Designing a minibinder against SsgA

The target was a Nocardioides protein of the SsgA family, known for its role in sporulation and cell division in Streptomyces. The binding site covered several strands, their neighbouring loops and a leucine-rich helix near the C-terminus.

Target sequence: MTSAVSVSHDVLLRCATPSGRRTTLAATLAYAELDPYAVRVVFHSPHDDVAWLVDRELLIAGLEVVAGDGDVRARPVAAGMIELRFRSPAGSLVALLPRTDLDVFLARTLDLVPLGEERIDADELLVALLASEAE

The 88-residue starting binder: DIEEQKKLAEEIKKKFEKKMKKKAEEFKKELEEFEKSKKESGDDSEEGFIELIFMFLKLGEAENPFDVKWKQFEREMERKEERERRRR

This is the structural model for those sequences.
């Protein structure tokens, strides 16, 4: 059920661990008007999907330069690809996707909510933080 | 109002960080056991590799949304403070 306007874009991520071992994972980029600062990167598996949130502005900047100083870093790399690095205390995962896929998706998100027009109530953010803590 | 929201958020963050430290320790143990099992069986399958990747991703799924929402909260608090200054 979708109760809010959203956009999504299916992609294949060419993933690698620090060991250099590679695999391709199916994923979906998703954006909803109700969470206007964040993009969801949904990794698909036979069992359950796993989602990470990424700041939309980080991804936009990552089309042109190295962006991100936290869990996720984005940067352009050779052959028209964008590199995303996902980091945790347990290690990291690097994923490559075509710039064109990211660009088209981000353009659709900007048609939905232009930059500078994102709005979210501080009380809603506190509720989200509390919900995450309670898990 | 602004200060009350910041105080509540900081209390939530402290609880979350403590919870995540404990969870990360449990995950590290699970990961070590998983890798040991694969080594002992000689399993170098693509399925096993993907399982390892998703164990990593699931740990991040527990922590990453909080970090992203925290940064959004900080940004919104800065915006509220600026609006308060402009009204003066």
């Amino acid at each position: 059920m979708t109760s809010a306007v959203s956009v999504s874009h299916d992609v294949l991520l060419r993933c690698a661990t620090p060991s250099g071992r590679r695999t391709t994972l199916a994923a979906t980029l998703a954006y909803a008007e109700l969470d206007p600062y964040a993009v969801r990167v949904v990794f698909h598996s036979p069992h359950d999907d796993v989602a990470w949130l990424v700041d939309r502005e980080l991804l936009i900047a990552g089309l042109e330069v190295v962006a991100g100083d936290g869990d996720v870093r984005a940067r352009p790399v050779a052959a028209g690809m964008i590199e995303l690095r996902f980091r945790s205390p347990a290690g990291s995962l690097v994923a490559l996707l075509p710039r064109t896929d990211l660009d088209v998706f981000l353009a659709r998100t900007l048609d939905l909510v232009p930059l500078g027009e994102e709005r979210i109530d501080a009380d809603e953010l506190l509720v989200a933080l509390l919900a995450s803590e309670a898990e | 109002d602004i200060e009350e929201q910041k105080k509540l958020a900081e209390e939530i963050k402290k609880k979350f960080e403590k919870k995540m430290k404990k969870k990360a320790e449990e995950f590290k143990k699970e990961l070590e056991e998983f890798e040991k099992s694969k080594k002992e069986s000689g399993d170098d399958s693509e399925e096993g590799f993907i399982e390892l990747i998703f164990m990593f991703l699931k740990l991040g799924e527990a922590e990453n949304p909080f970090d992203v929402k925290w940064k959004q909260f900080e940004r919104e608090m800065e915006r509220k403070e600026e609006r308060e200054r402009r009204r003066r």

All structures and binding outcomes here were predicted by computer, not measured. The binder's long second helix lay across the target's strands and met its C-terminal helix, which the binder's first helix also touched. Each trial mutated the incumbent, the best design so far, and was compared with it. Mutations were carried forward only when they produced a new incumbent.

Trial 1. Lys15Arg, Leu59Phe and Glu61Leu together lowered predicted affinity. In the first helix, Arg15 added a salt bridge to target Glu133. In the second, Phe59 lost the leucine's contact with target Ala90, while Leu61 traded a hydrogen bond to the backbone of target Ala51 for contact with target Trp52. Either loss could have mattered, but the mutations were not separated.

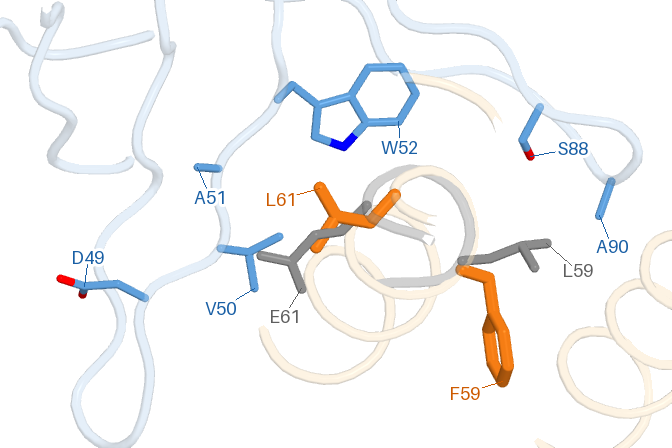
Glu61Leu and Leu59Phe near target Val50, Ala51, Trp52 and Ala90, with old side chains in gray, new ones in orange and target residues in blue. Dashes in these pictures mark polar contacts in a single prediction; the discussion ignores those that don't recur across predictions.

Trial 2. Gln5His, Ile53Trp and Phe73Asp were predicted to weaken binding greatly. Gln5 had hydrogen-bonded to target Asp123, Ile53 had rested on target Leu93, and Phe73 had covered target Leu125, Leu126 and Leu129. The mutant could not be placed reliably on the target, so its contacts were unknown. A charge among leucines and a bulky ring against a strand were both plausible causes.

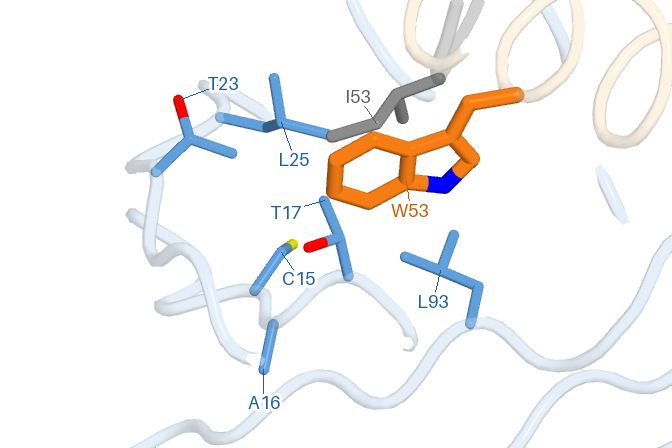
Ile53Trp with target Thr17, Thr23, Leu25 and Leu93.

Trial 3. Phe16Tyr underperformed in silico. This first-helix ring had touched target Ser132 and Glu133, and tyrosine kept only the latter. Binder Glu63 also came close to the like-charged target Asp71. The added hydroxyl may have fitted poorly against the end of the target helix.

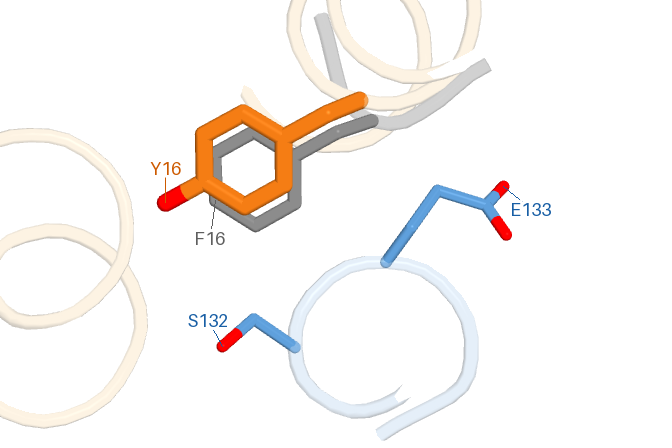
Phe16Tyr beside target Ser132 and Glu133.

Trial 4. Asp44Glu, in the loop between the binder's helices, left predicted affinity about the same. The longer acid lost the salt bridge to target Arg21 but kept its backbone hydrogen bond to that residue, suggesting that the bridge contributed little.

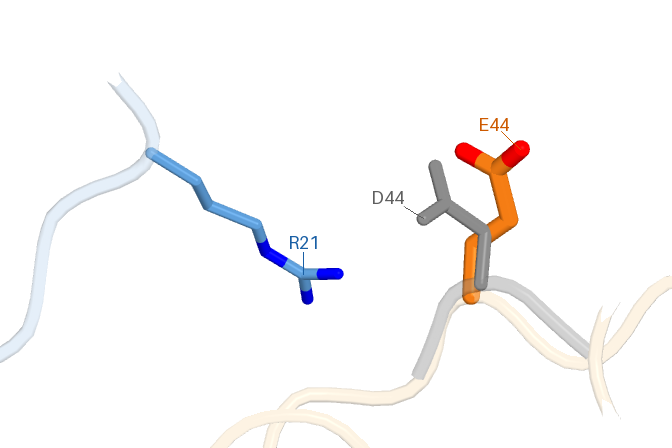
Asp44Glu beside target Arg21.

Trial 5. Asp44Trp performed about as well as the incumbent in silico. Again the salt bridge to target Arg21 disappeared and the backbone hydrogen bond survived. Since both an acid and a large aromatic were tolerated, this position probably acted through its main chain.

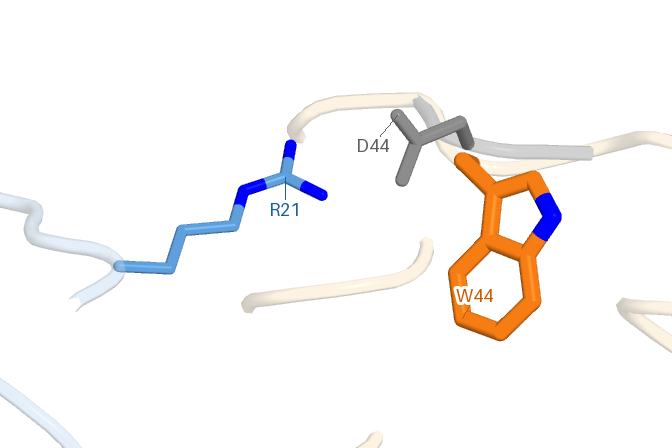
Asp44Trp beside target Arg21.

Trial 6. With Phe66Glu, predicted affinity fell sharply. The second-helix phenylalanine had lain against target Leu129 and Ser132, whereas glutamate offered only a hydrogen bond to Ser132. Binder Ile12, Phe16 and Lys69 also lost contacts with the target helix, and new hydrogen bonds farther along the binder did not compensate. This patch appeared to need a broad nonpolar face, which a carboxylate could not supply.

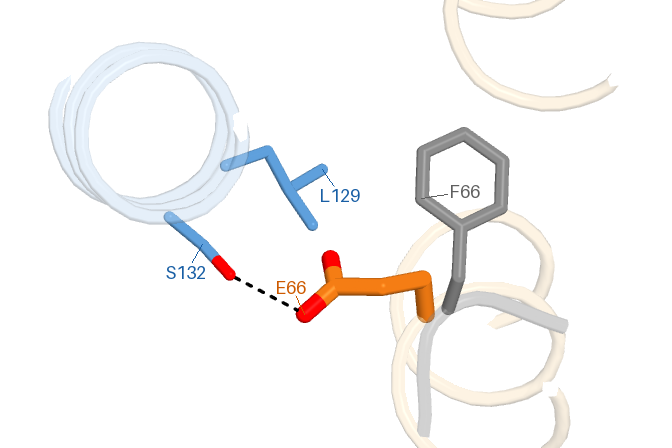
Phe66Glu with target Leu129 and Ser132.

Trial 7. Glu61Ala was predicted to strengthen binding and became the incumbent. Glutamate had touched target Val50 and hydrogen-bonded to the backbone of target Ala51; alanine only grazed these residues and Trp52. The contacts alone did not explain the gain. Perhaps a small, helix-favoring residue spared the cost of stripping water from a charge beside the strand.

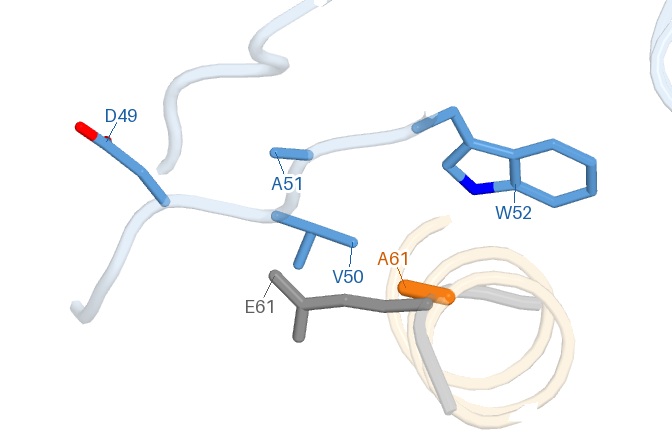
Glu61Ala with target Asp49, Val50, Ala51 and Trp52.

Trial 8. Phe54Met made no clear difference to predicted binding, so phenylalanine stayed. From the early part of the second helix, methionine still reached target Phe43, Ser45 and Val50, losing Leu25 and His44 but gaining Asp49. A flexible hydrophobic chain could apparently stand in for the ring.

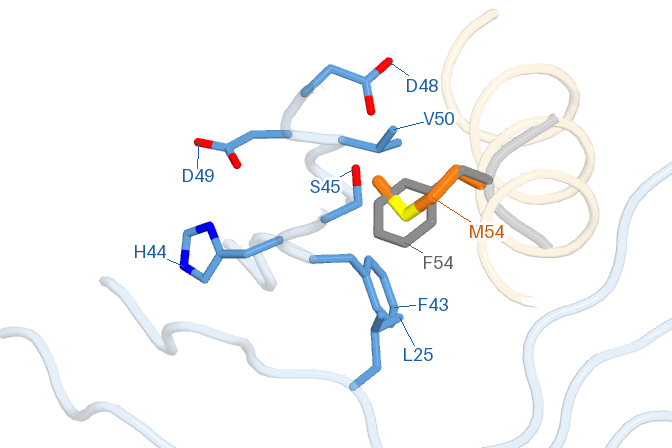
Phe54Met among target Leu25, Phe43, His44, Ser45, Asp49 and Val50.

Trial 9. Ala24Gln, Phe56Met and Pro65Ala outperformed the incumbent in silico, and all were carried forward with Glu61Ala. Gln24 gave the first helix a new contact with target Pro89. Met56 gave up target Phe86 and Arg87, but stayed against Ser88 and the stretch from Ala90 to Leu93, and its backbone gained a hydrogen bond to Ser88. Ala65 touched target Leu53 as proline had, though removing a mid-helix proline may have steadied the binder. No single mutation could be credited.

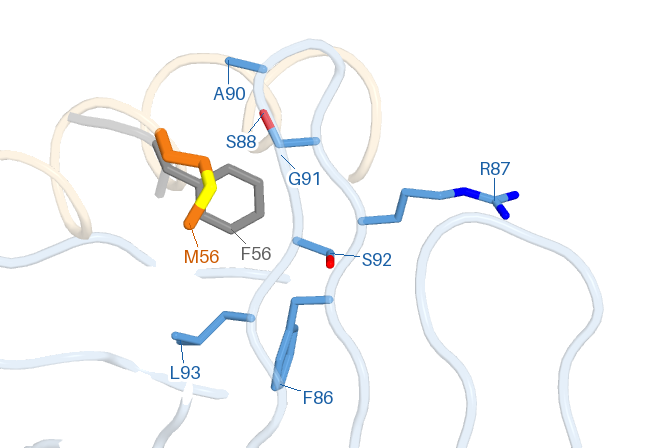
Phe56Met with target Phe86, Arg87, Ser88, Ala90 and Leu93.

Trial 10. Lys15Arg alone left predicted affinity essentially unchanged and was not retained. Arginine kept the contact with target Glu133 and added a salt bridge, but such pairs often gain little when water competes for them. Although the incumbent had since changed, this hinted that the loss in trial 1 came from position 59, position 61 or both.

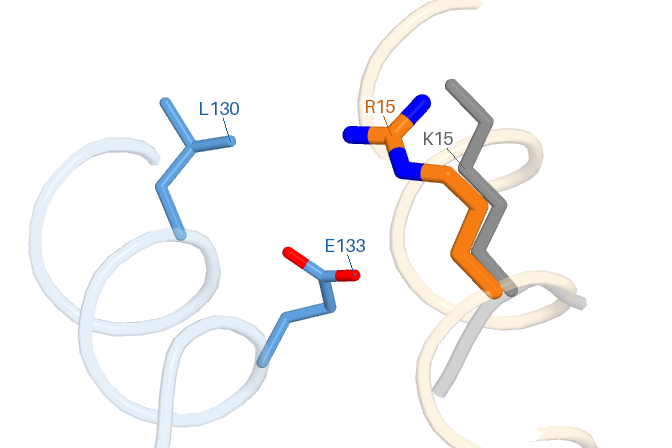
Lys15Arg near target Leu130 and Glu133.

Trial 11. Lys28Glu, Leu59Ile and Gly60Gln roughly matched the incumbent in silico. Position 28 remained at the fringe of target Pro89. Gln60 reached target Trp52, Ser88 and Pro89 and hydrogen-bonded to target Asp71. However, Ile59 drew back from target Pro89 and Ala90, and binder Ala61 lost its contact with Trp52. Gains and losses may have cancelled.

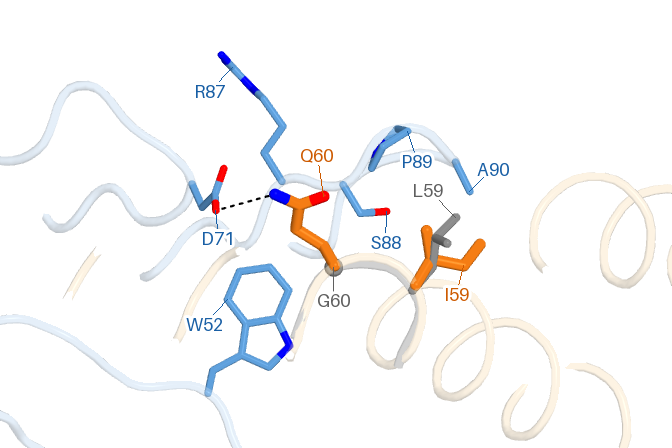
Gly60Gln and Leu59Ile with target Trp52, Asp71, Ser88, Pro89 and Ala90.

Trial 12. With Lys28His, Glu76Leu and Lys80Ile, predicted affinity held level. Both lysines had merely brushed the target, and their replacements made no lasting contact. Leu76, late in the second helix, kept the glutamate's contacts with target Ala122 and Leu125 and added Asp121. Extra hydrophobic surface at this edge brought no evident benefit.

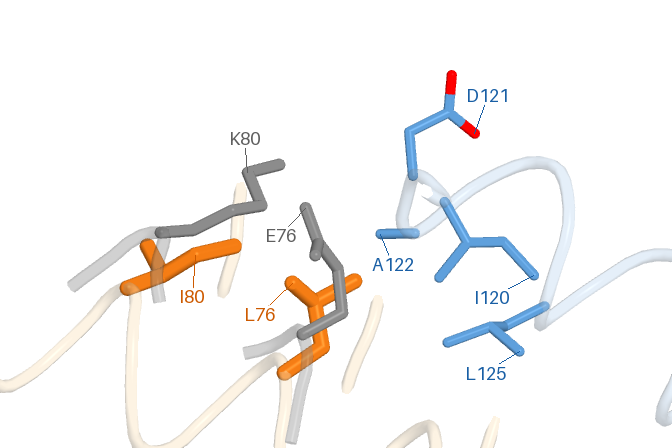
Glu76Leu and Lys80Ile near target Ile120, Asp121, Ala122 and Leu125.

Trial 13. Arg79Ile had little effect on predicted binding. Arginine had only skimmed target Tyr37 and Arg119, and isoleucine found no steady partner. This part of the second helix seemed to lie outside the working interface.

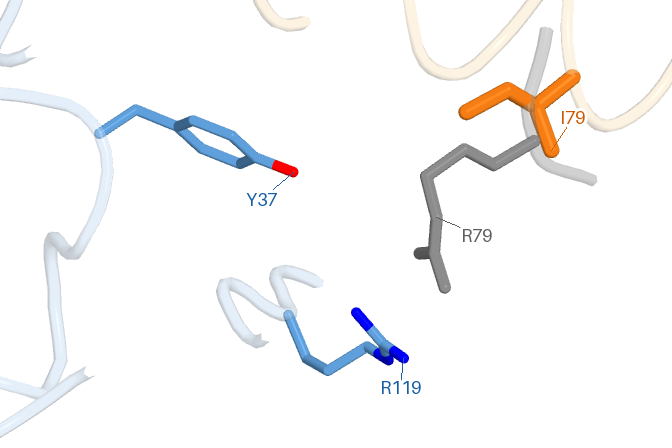
Arg79Ile near target Tyr37 and Arg119.

Trial 14. Met56Phe, Asn64Arg and Lys69Arg were predicted to weaken binding. The restored Phe56 lost both packing and the backbone hydrogen bond with target Ser88, and binder Gln24 left target Pro89. Arg64 kept the hydrogen bond to the backbone of target Leu53 and added a salt bridge to target Asp69, while Arg69 reproduced the lysine's contacts. Like trial 9, this was consistent with a preference for methionine at position 56, though neither trial isolated it.

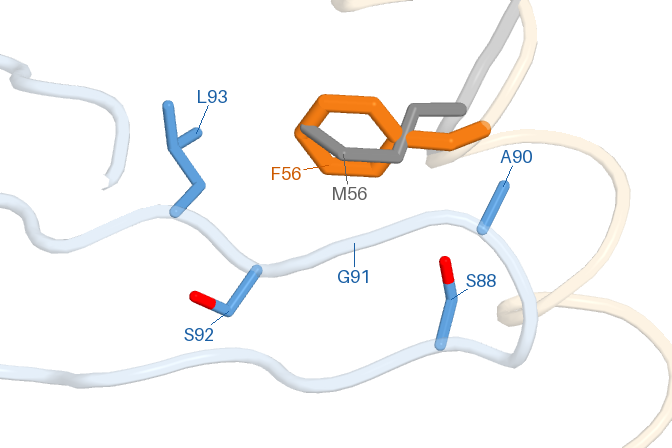
Met56Phe with target Ser88, Ala90, Gly91, Ser92 and Leu93.

Trial 15. Glu76Ser was about neutral in silico. The short serine kept only glancing contact with target Ala122 and Leu125, against which glutamate had rested. Together with trial 12, this suggested that neither size nor charge mattered much here.

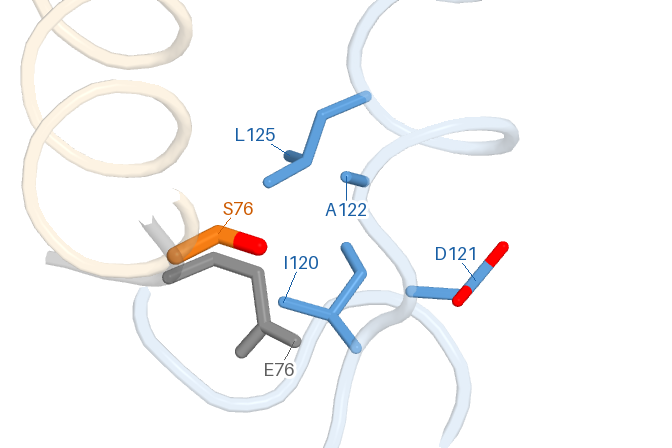
Glu76Ser near target Ile120, Asp121, Ala122 and Leu125.

Trial 16. Glu63Tyr, Phe66Leu and Lys71His underperformed by a wide margin in silico. Tyr63 removed a like-charge pairing with target Asp71, and His71 lost only a faint contact with target Asp69. Leu66 scarcely reached target Leu129 and lost Ser132, while binder Ile12, Lys69 and Phe73 also shed contacts with the target helix. The resemblance to trial 6 pointed to the missing ring, although the other mutations could have contributed.

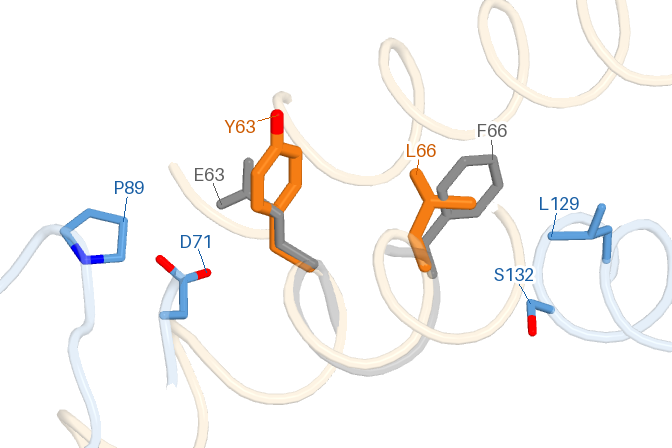
Glu63Tyr and Phe66Leu with target Asp71, Pro89, Leu129 and Ser132.

The best design overall was the incumbent from trial 9, carrying Ala24Gln, Phe56Met, Glu61Ala and Pro65Ala. It outperformed the starting binder in silico, and its interface was modelled with confidence.

Final sequence: DIEEQKKLAEEIKKKFEKKMKKKQEEFKKELEEFEKSKKESGDDSEEGFIELIFMMLKLGAAENAFDVKWKQFEREMERKEERERRRR

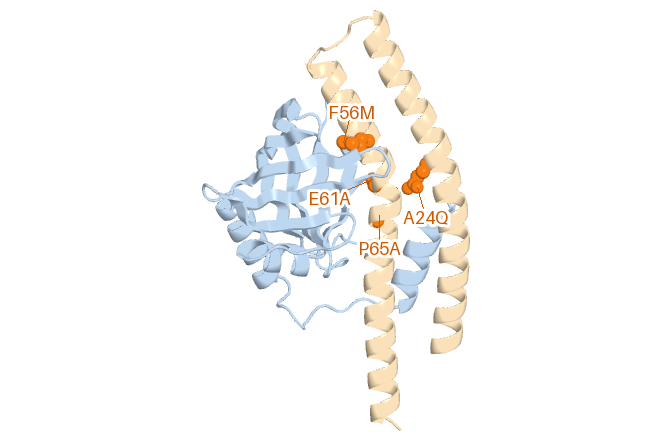
The whole final complex, with the target in pale blue, the binder in pale orange and side chains that differ from the start as orange spheres.

The predictions favored a binder that covered the target's C-terminal helix with nonpolar rings. The evidence was strongest for binder Phe66, followed by Phe16, where even tyrosine fared worse; Phe73 was changed only alongside other residues. Over the target's strands, binder Phe49, Ile53, Phe54 and Leu57 supplied hydrophobic contact. Methionine also served at position 54, while positions 49 and 57 went untested.

In the middle of the binder's second helix, the predictions favored a small alanine at position 61 and, as a group with Gln24, a flexible Met56 and a helix-friendly Ala65. Binder positions 44, 76 and 79 tolerated quite different side chains, and an added salt bridge at position 15 brought no predicted gain. The changes to avoid were those that accompanied the largest predicted losses: an acid facing the target's helical leucines, removal of the ring at position 66 and, less certainly, extra bulk at position 53.